Q: The target is an acetyltransferase from Vibrio: MLSTQNLLLKPVSDSDLDIYLEILGSDTLTKYLPKGAAYSEEEITRYASNRVAHWQHGYGSYIIYEKNNSSKKLGYVGVEQCAEPAFSDVRYAIVPGYQGKGYVFEAAHAVIEHTFQTTQLEKIYGVALKQNLASLAIIKKLGMTTDTNTALYGDVADLETYSIERG

The starting binder is a nanobody: EVQLVESGGGLVQPGGSLRLSCVGSGRFSEEHIFGWYRQAPGQEPEFLARIDRDDDTKYADSVKGRFTISRDLAKSTVYLQMDYLKPEDTAVYYCNAFDREIFDNAWGQGTQVTVSS

Structure prediction before any mutation:
Amino acid sequence: MLSTQNLLLKPVSDSDLDIYLEILGSDTLTKYLPKGAAYSEEEITRYASNRVAHWQHGYGSYIIYEKNNSSKKLGYVGVEQCAEPAFSDVRYAIVPGYQGKGYVFEAAHAVIEHTFQTTQLEKIYGVALKQNLASLAIIKKLGMTTDTNTALYGDVADLETYSIERG
Amino acid sequence: EVQLVESGGGLVQPGGSLRLSCVGSGRFSEEHIFGWYRQAPGQEPEFLARIDRDDDTKYADSVKGRFTISRDLAKSTVYLQMDYLKPEDTAVYYCNAFDREIFDNAWGQGTQVTVSS
């Protein structure tokens, strides 16, 4: 569990399918993901299970809570292996109503810092479709810079790649 | 739910051949990237081969010329043909599929390959 100024971050568990259903089941919240539409319930169940399983590598995804309302899940944030497992990227999402409060940046910054401290990763990537301006703004605020590595996910149209190095 | 199951591993003499299969419980498509990886005890996982759309392939230098990845999307199956096997090829072999639409990986549980005289 990680603690920040405003947030508690708890490693994802089997009890967290509900927040993944809420976020990935929404056309609005999935608009700028590669699928461009809500995931099916079967896809979401598998996706959530894979986040739990990723912790076998010693790092992964967290569920975001406000410190003063630890019963409400706000979203998720994590560093996980890319399609090419030699590389890892940060991923995040937060429900409407809590967007624009700086919470995604606060959570992502804490997770990236903790992941560098507890792993041997030398670099963490950030990727987003070029039309996902909100995610690109967060990536820049995290201090990430343009990266030319195209091996993360193979050929994905309009995918912009950034990274931040350890240290 | 998509699950991957590897098969075709076993004990083989040096210089021999094996063909690994990886069967998916769900349908494969051109939006999937498939790969084979291996891990020997006490070592980091090693990339071996990848196949992408239009049968675009890439191989690790350690296996290039000896291993061949292929796929049959209609049968939801990926193959790794392994020729001229060496004791150094002894490992658990893992299949991976990455789905570009959901932006997520699926891994198999692995199949043991042992190359020994």
């Amino acid at each position: 569990m990680l603690s920040t100024q405003n947030l508690l971050l708890k490693p994802v568990s089997d009890s967290d399918l509900d927040i993944y259903l809420e976020i990935l089941g929404s056309d609005t919240l999935t608009k700028y993901l590669p699928k461009g539409a809500a995931y099916s319930e079967e896809e979401i169940t598998r996706y959530a299970s894979n986040r739990v399983a990723h912790w076998q590598h010693g790092y992964g995804s967290y569920i975001i809570y406000e410190k003063n309302n630890s019963s409400k899940k706000l979203g998720y944030v994590g560093v996980e292996q890319c399609a090419e497992p030699a590389f890892s990227d940060v991923r995040y999402a937060i429900v409407p109503g809590y967007q624009g409060k700086g919470y995604v940046f606060e959570a992502a910054h804490a997770v990236i810092e903790h992941t560098f401290q507890t792993t041997q990763l030398e670099k963490i990537y950030g990727v987003a479709l070029k039309q996902n301006l909100a995610s690109l703004a967060i990536i820049k605020k995290l201090g990430m810079t343009t990266d030319t590595n195209t091996a993360l996910y193979g050929d994905v149209a309009d995918l912009e790649t950034y990274s931040i190095e350890r240290g | 739910e998509v699950q991957l199951v590897e098969s075709g591993g076993g004990l083989v003499q040096p210089g021999g051949s094996l063909r690994l299969s990886c069967v998916g419980s769900g349908r494969f498509s051109e939006e999937h990237i498939f790969g084979w990886y291996r891990q020997a005890p006490g070592q980091e996982p090693e990339f071996l081969a990848r196949i992408d759309r239009d049968d675009d392939t890439k191989y690790a230098d350690s296996v290039k010329g000896r291993f061949t990845i292929s796929r049959d999307l209609a049968k939801s199956t990926v193959y790794l043909q392994m020729d001229y096997l060496k004791p150094e090829d002894t490992a658990v072999y893992y299949c991976n599929a990455f789905d570009r639409e959901i932006f997520d990986n699926a891994w198999g549980q692995g199949t043991q390959v042992t190359v020994s005289s």

A: All structures and binding outcomes here are computed predictions, not measurements.

Q: Numbering sequentially along each chain, do the binder mutations F98Y and D104E help or hurt?

A: They hurt predicted binding. In CDR3, D104 hydrogen-bonds to target N50 and forms a salt bridge with target R51, whereas the longer E104 pairs with target R46. The loop also loses hydrogen bonds to target K35 and R91. Y98 keeps the old contacts with target A83 and Y153, so suspicion falls on the glutamate, though neither mutation is isolated.

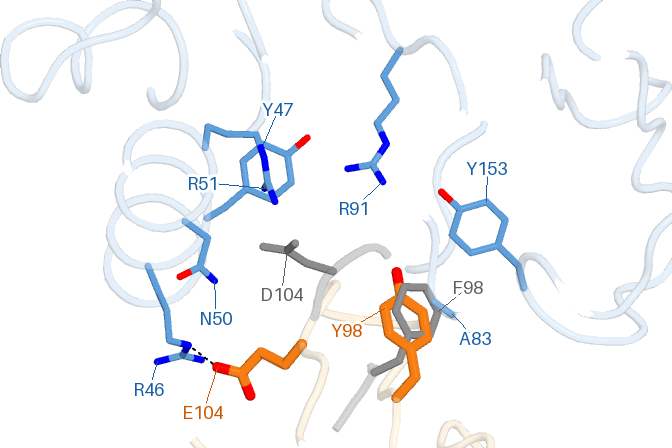
D104E and F98Y near target R46, N50, R51 and Y153, with old side chains gray, new ones orange and target residues blue. Dashes in these pictures mark polar contacts in a single prediction; the text follows the consensus of the predictions, so the two can differ.

Q: After R50I and R53N, does the nanobody bind more or less avidly?

A: More avidly, the prediction suggests, so this candidate becomes the template for further mutations. In CDR2, I50 rests against target E84 instead of forming a salt bridge, and N53 gives up the arginine's hydrogen bond to the target's D155 backbone. Meanwhile, binder F47 meets target P85 and binder D104 bonds to the target's Y47 backbone. Shorter side chains may allow better seating, despite bringing binder D54 near the like-charged target D155.

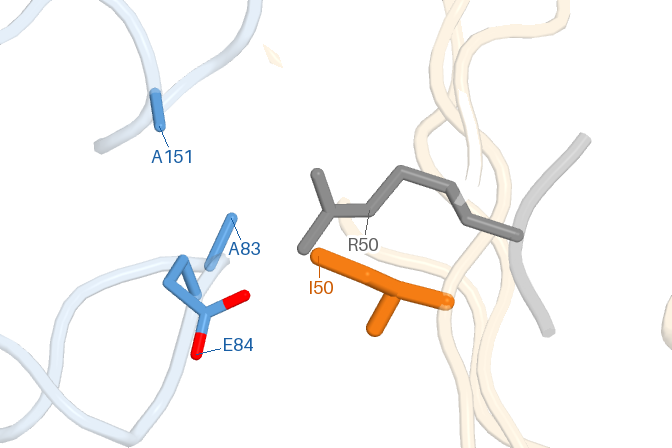
R50I beside target A83, E84 and A151.

Q: Up, down, or flat: binding after K58Y and A106W?

A: Far down, as modelled. K58 in CDR2 only grazes target E84 and F87, but Y58 lies against target T150, G154 and D155. W106 in CDR3 leans on target R46. The binder shifts, losing its F47 contact with target P85 and its F98 contact with target A83, so the bulky rings may gain their contacts at the expense of the overall fit.

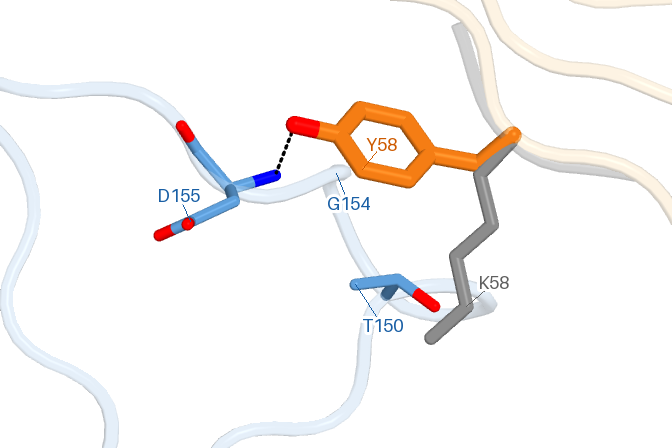
K58Y near target T150, G154 and D155, with the old binder overlaid on the new pose.

Q: Do I33S and A106K help or hurt?

A: They hurt badly in the prediction, which finds no reliable placement for the binder. In the template, I33 in CDR1 sits against target A83 and Y153, and A106 skims target R46. Serine would shrink a hydrophobic contact, while lysine would put a positive charge near an arginine. Either could be responsible.

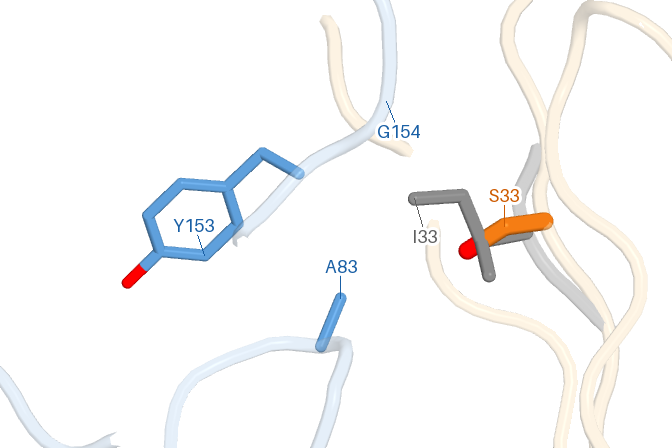
I33S near target A83, Y153 and G154, with the candidate overlaid on the template's pose.

Q: With K58F and D104N, is binding more or less avid?

A: Far less avid, by prediction, with no dependable pose. Asparagine keeps the shape of D104 but lacks the charge for its salt bridge with target R51. Phenylalanine removes a positive charge near target E84. Lost charge pairing is a plausible cause at either site.

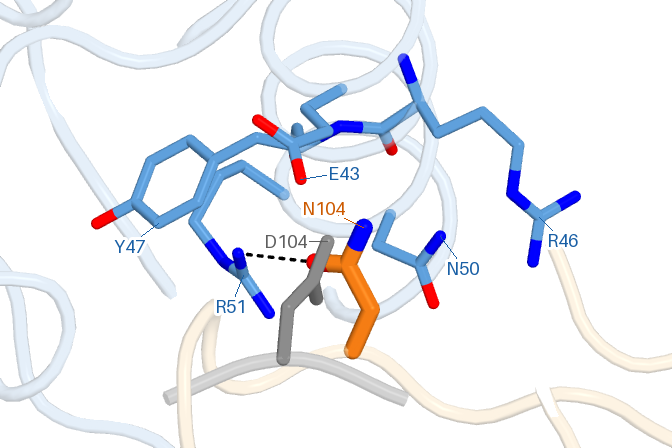
D104N among target R46, Y47, N50 and R51.

Q: Up, down, or flat after D54K and F98L?

A: Sharply down, as computed. Lysine at CDR2 position 54 might be expected to relieve repulsion from target D155, while leucine removes the ring lying against target A83 and Y153. That ring may matter more, but the candidate's placement is too uncertain to tell.

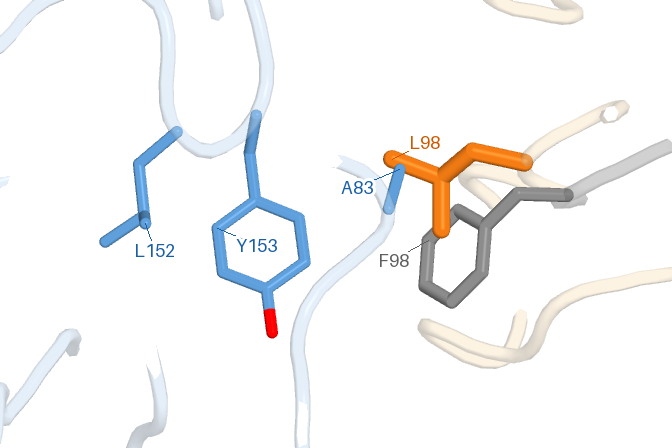
F98L beside target A83, L152 and Y153.

Q: Do N53V and R100K help or hurt?

A: They are predicted to hurt greatly, leaving no trustworthy pose. Binder N53 only brushes the target, but R100 in CDR3 hydrogen-bonds to the backbone of target Y153 and D155 and touches target V156. Lysine keeps the charge, yet may be unable to replace arginine's broad array of hydrogen-bond donors. The valine could contribute too.

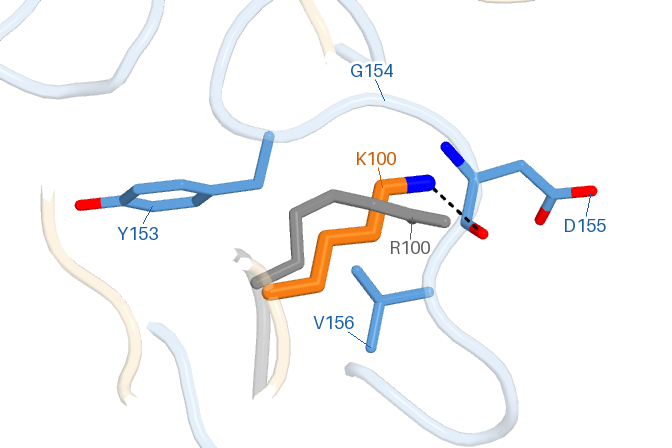
R100K alongside target Y153, G154, D155 and V156.

Q: After F98L and I102W, does the nanobody bind more or less avidly?

A: Much less avidly, it seems, as no convincing complex is predicted. I102 in CDR3 fits against target K35, Y39 and E43, where tryptophan may be too large. This is also another setback involving F98L, although again it has a partner mutation.

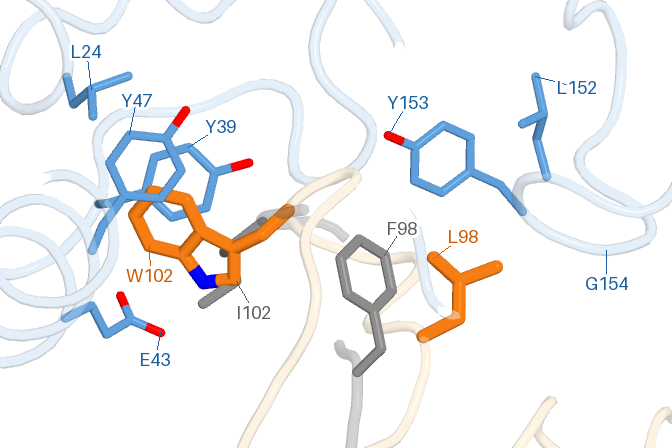
I102W and F98L with target Y39, E43, Y47 and Y153.

Q: Up, down, or flat: binding after I102A and F103H?

A: Steeply down in the prediction, with no settled pose. Alanine trims away most of the side chain that meets target Y39 and E43. Histidine puts a smaller, more polar ring where F103 contacts target P34 and Y153. Together they probably strip too much hydrophobic surface from CDR3.

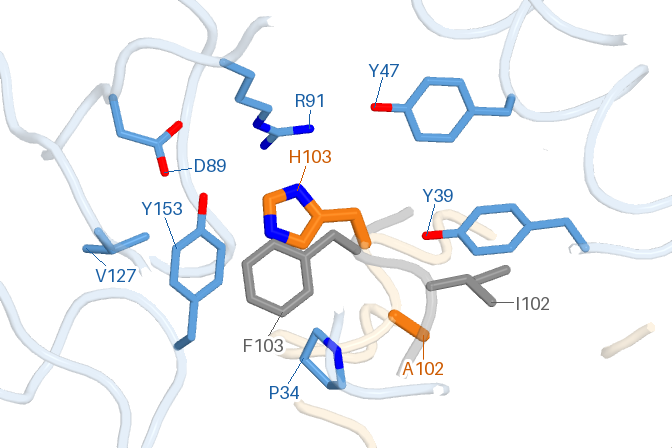
F103H and I102A near target P34, Y39, R91 and Y153, with the candidate overlaid on the template's pose.

Q: Do I50L and I102L help or hurt?

A: They hurt modelled binding a great deal. L50 hardly reaches target E84, and L102 contacts target Y47 in place of K35. Binder E101 loses its backbone bond to target K35, and binder R100 comes off target V156. New contacts, including a salt bridge from binder K58 to target E84, do not compensate. Isoleucine's branching seems to matter at one or both sites.

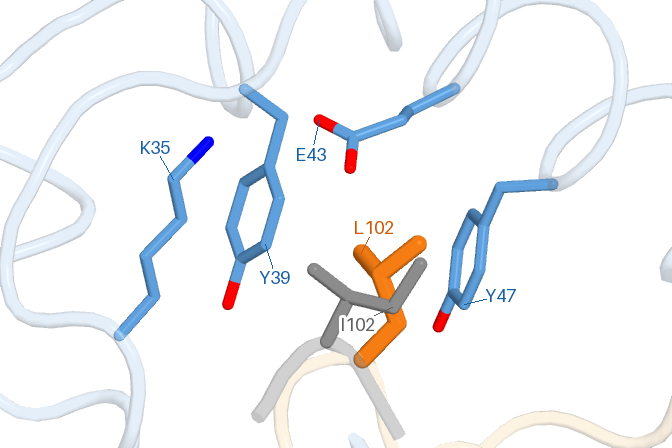
I102L among target K35, Y39, E43 and Y47.

Q: With F34Y and K58R, is binding more or less avid?

A: More avid, as predicted, and this candidate becomes the template. Where lysine made only glancing contact, R58 lies against target E84 and forms a salt bridge, plausibly thanks to its longer reach. Position 34 in CDR1 has no steady target contact before or after, though an indirect contribution is possible.

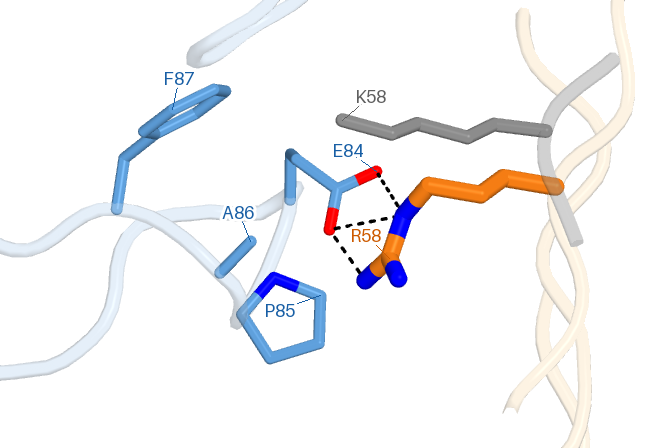
K58R beside target E84, P85, A86 and F87.

Q: Up, down, or flat after R58N and A106W?

A: Down, according to the prediction. N58 hydrogen-bonds to target E84 but cannot form the salt bridge. W106 gains contact with target E43 and R46, while binder V2 loses its backbone bond to that arginine. The added bulk apparently fails to repay these losses.

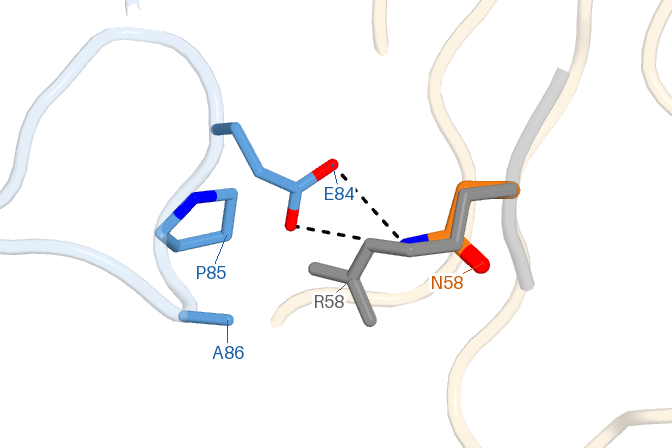
R58N beside target E84, P85 and A86.

Q: Do F98P and A106I help or hurt?

A: They hurt severely, as modelled. P98 still touches target A83 and Y153, while I106 finds no steady partner. Binder E1 loses its salt bridge to target R46, and binder V2 its hydrogen bond there. Proline may distort the base of CDR3, or isoleucine may disturb the binder's N-terminus.

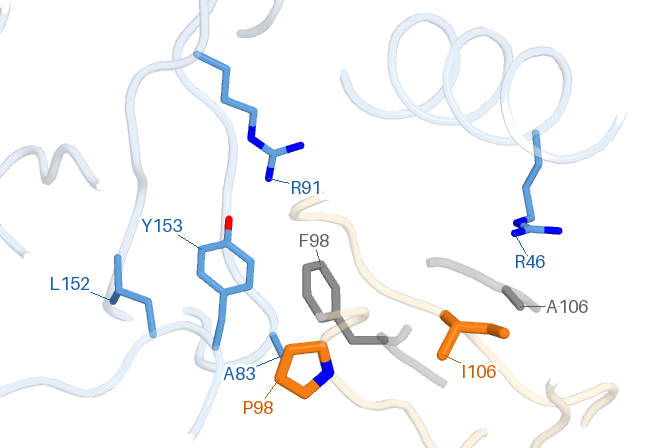
F98P and A106I with target R46, A83 and Y153.

Q: After R100K and D104R, does the nanobody bind more or less avidly?

A: Far less avidly, in a shifted predicted pose. K100 loses the bond to the target's D155 backbone and merely grazes target P34. R104 still bonds to target N50, but the salt bridge with target R51 is gone. A positive charge probably suits this arginine-bearing helix poorly.

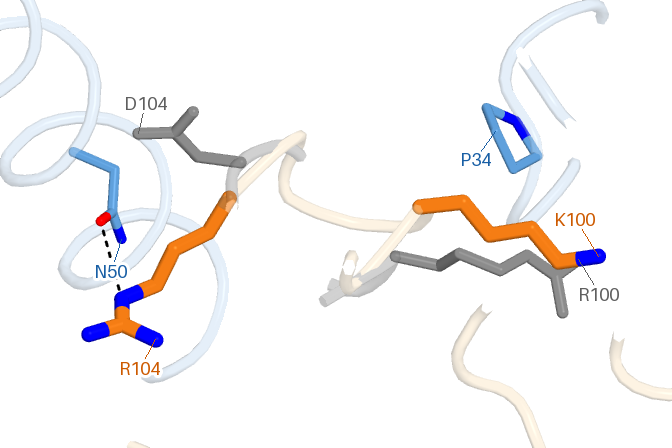
D104R and R100K near target P34 and N50, with the old binder overlaid on the new pose.

Q: Up, down, or flat: binding after E30R and H32G?

A: Up, as computed, making this the new template. Neither CDR1 position has steady contact with the target before or after, so direct contacts don't explain the gain. Elsewhere, binder Y37 now meets target P85 and binder F103 reaches target L159, perhaps through a subtle loop adjustment.

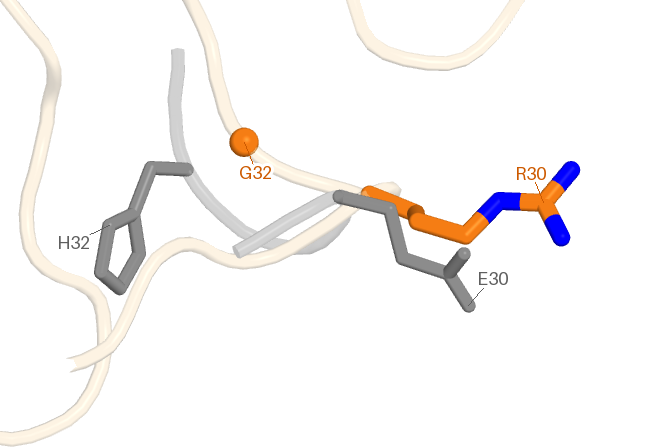
E30R and H32G, with no target residue close enough to draw.

Q: Do D54I and F103I help or hurt?

A: They hurt heavily, with no credible pose predicted. D54 has no steady contact in this template, whereas F103 nestles among target P34, Y153, V156 and L159. Isoleucine probably cannot fill that space as the flat ring does, though D54I may share the blame.

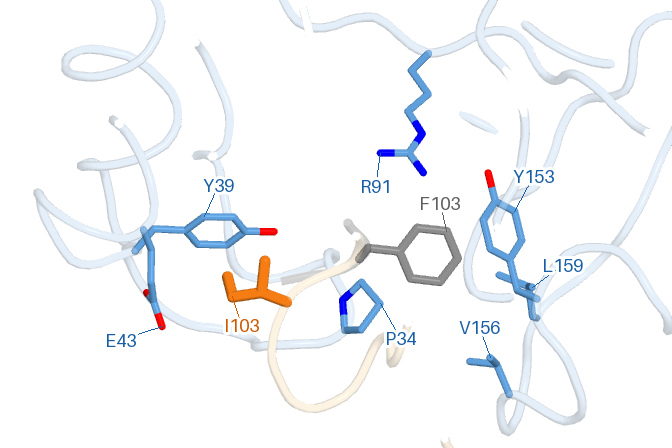
F103I among target P34, Y153, V156 and L159, with the candidate overlaid on the template's pose.

Q: Which design comes out best overall?

A: The one carrying E30R, H32G, F34Y, R50I, R53N and K58R, which is predicted to bind far better than the start: EVQLVESGGGLVQPGGSLRLSCVGSGRFSREGIYGWYRQAPGQEPEFLAIIDNDDDTRYADSVKGRFTISRDLAKSTVYLQMDYLKPEDTAVYYCNAFDREIFDNAWGQGTQVTVSS

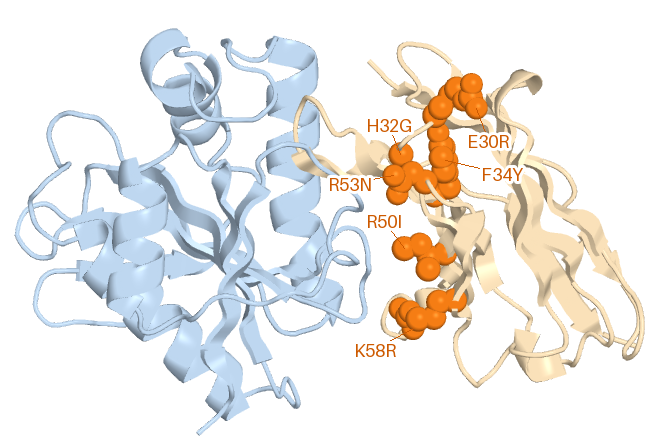
The final complex, with the target pale blue, the binder pale orange and side chains that differ from the start as orange spheres.

Q: What does this target want from a binder?

A: The mutations come in pairs, so individual preferences are inferences, but the predictions favor preserving CDR3. That means phenylalanines at 98 and 103 against target Y153, arginine at 100 for the target's D155 backbone, isoleucine at 102 against target Y39, and a short, acidic aspartate at 104 for target N50 and R51.

Around that loop, they favor hydrophobic I33, with I50 and R58 meeting target E84, and framework aromatics Y37 and F47 on target P85. The gains all come from CDR1 and CDR2. The predictions argue against enlarging binder A106, placing an uncharged residue at 58, or assuming that a conservative swap in CDR3 is harmless.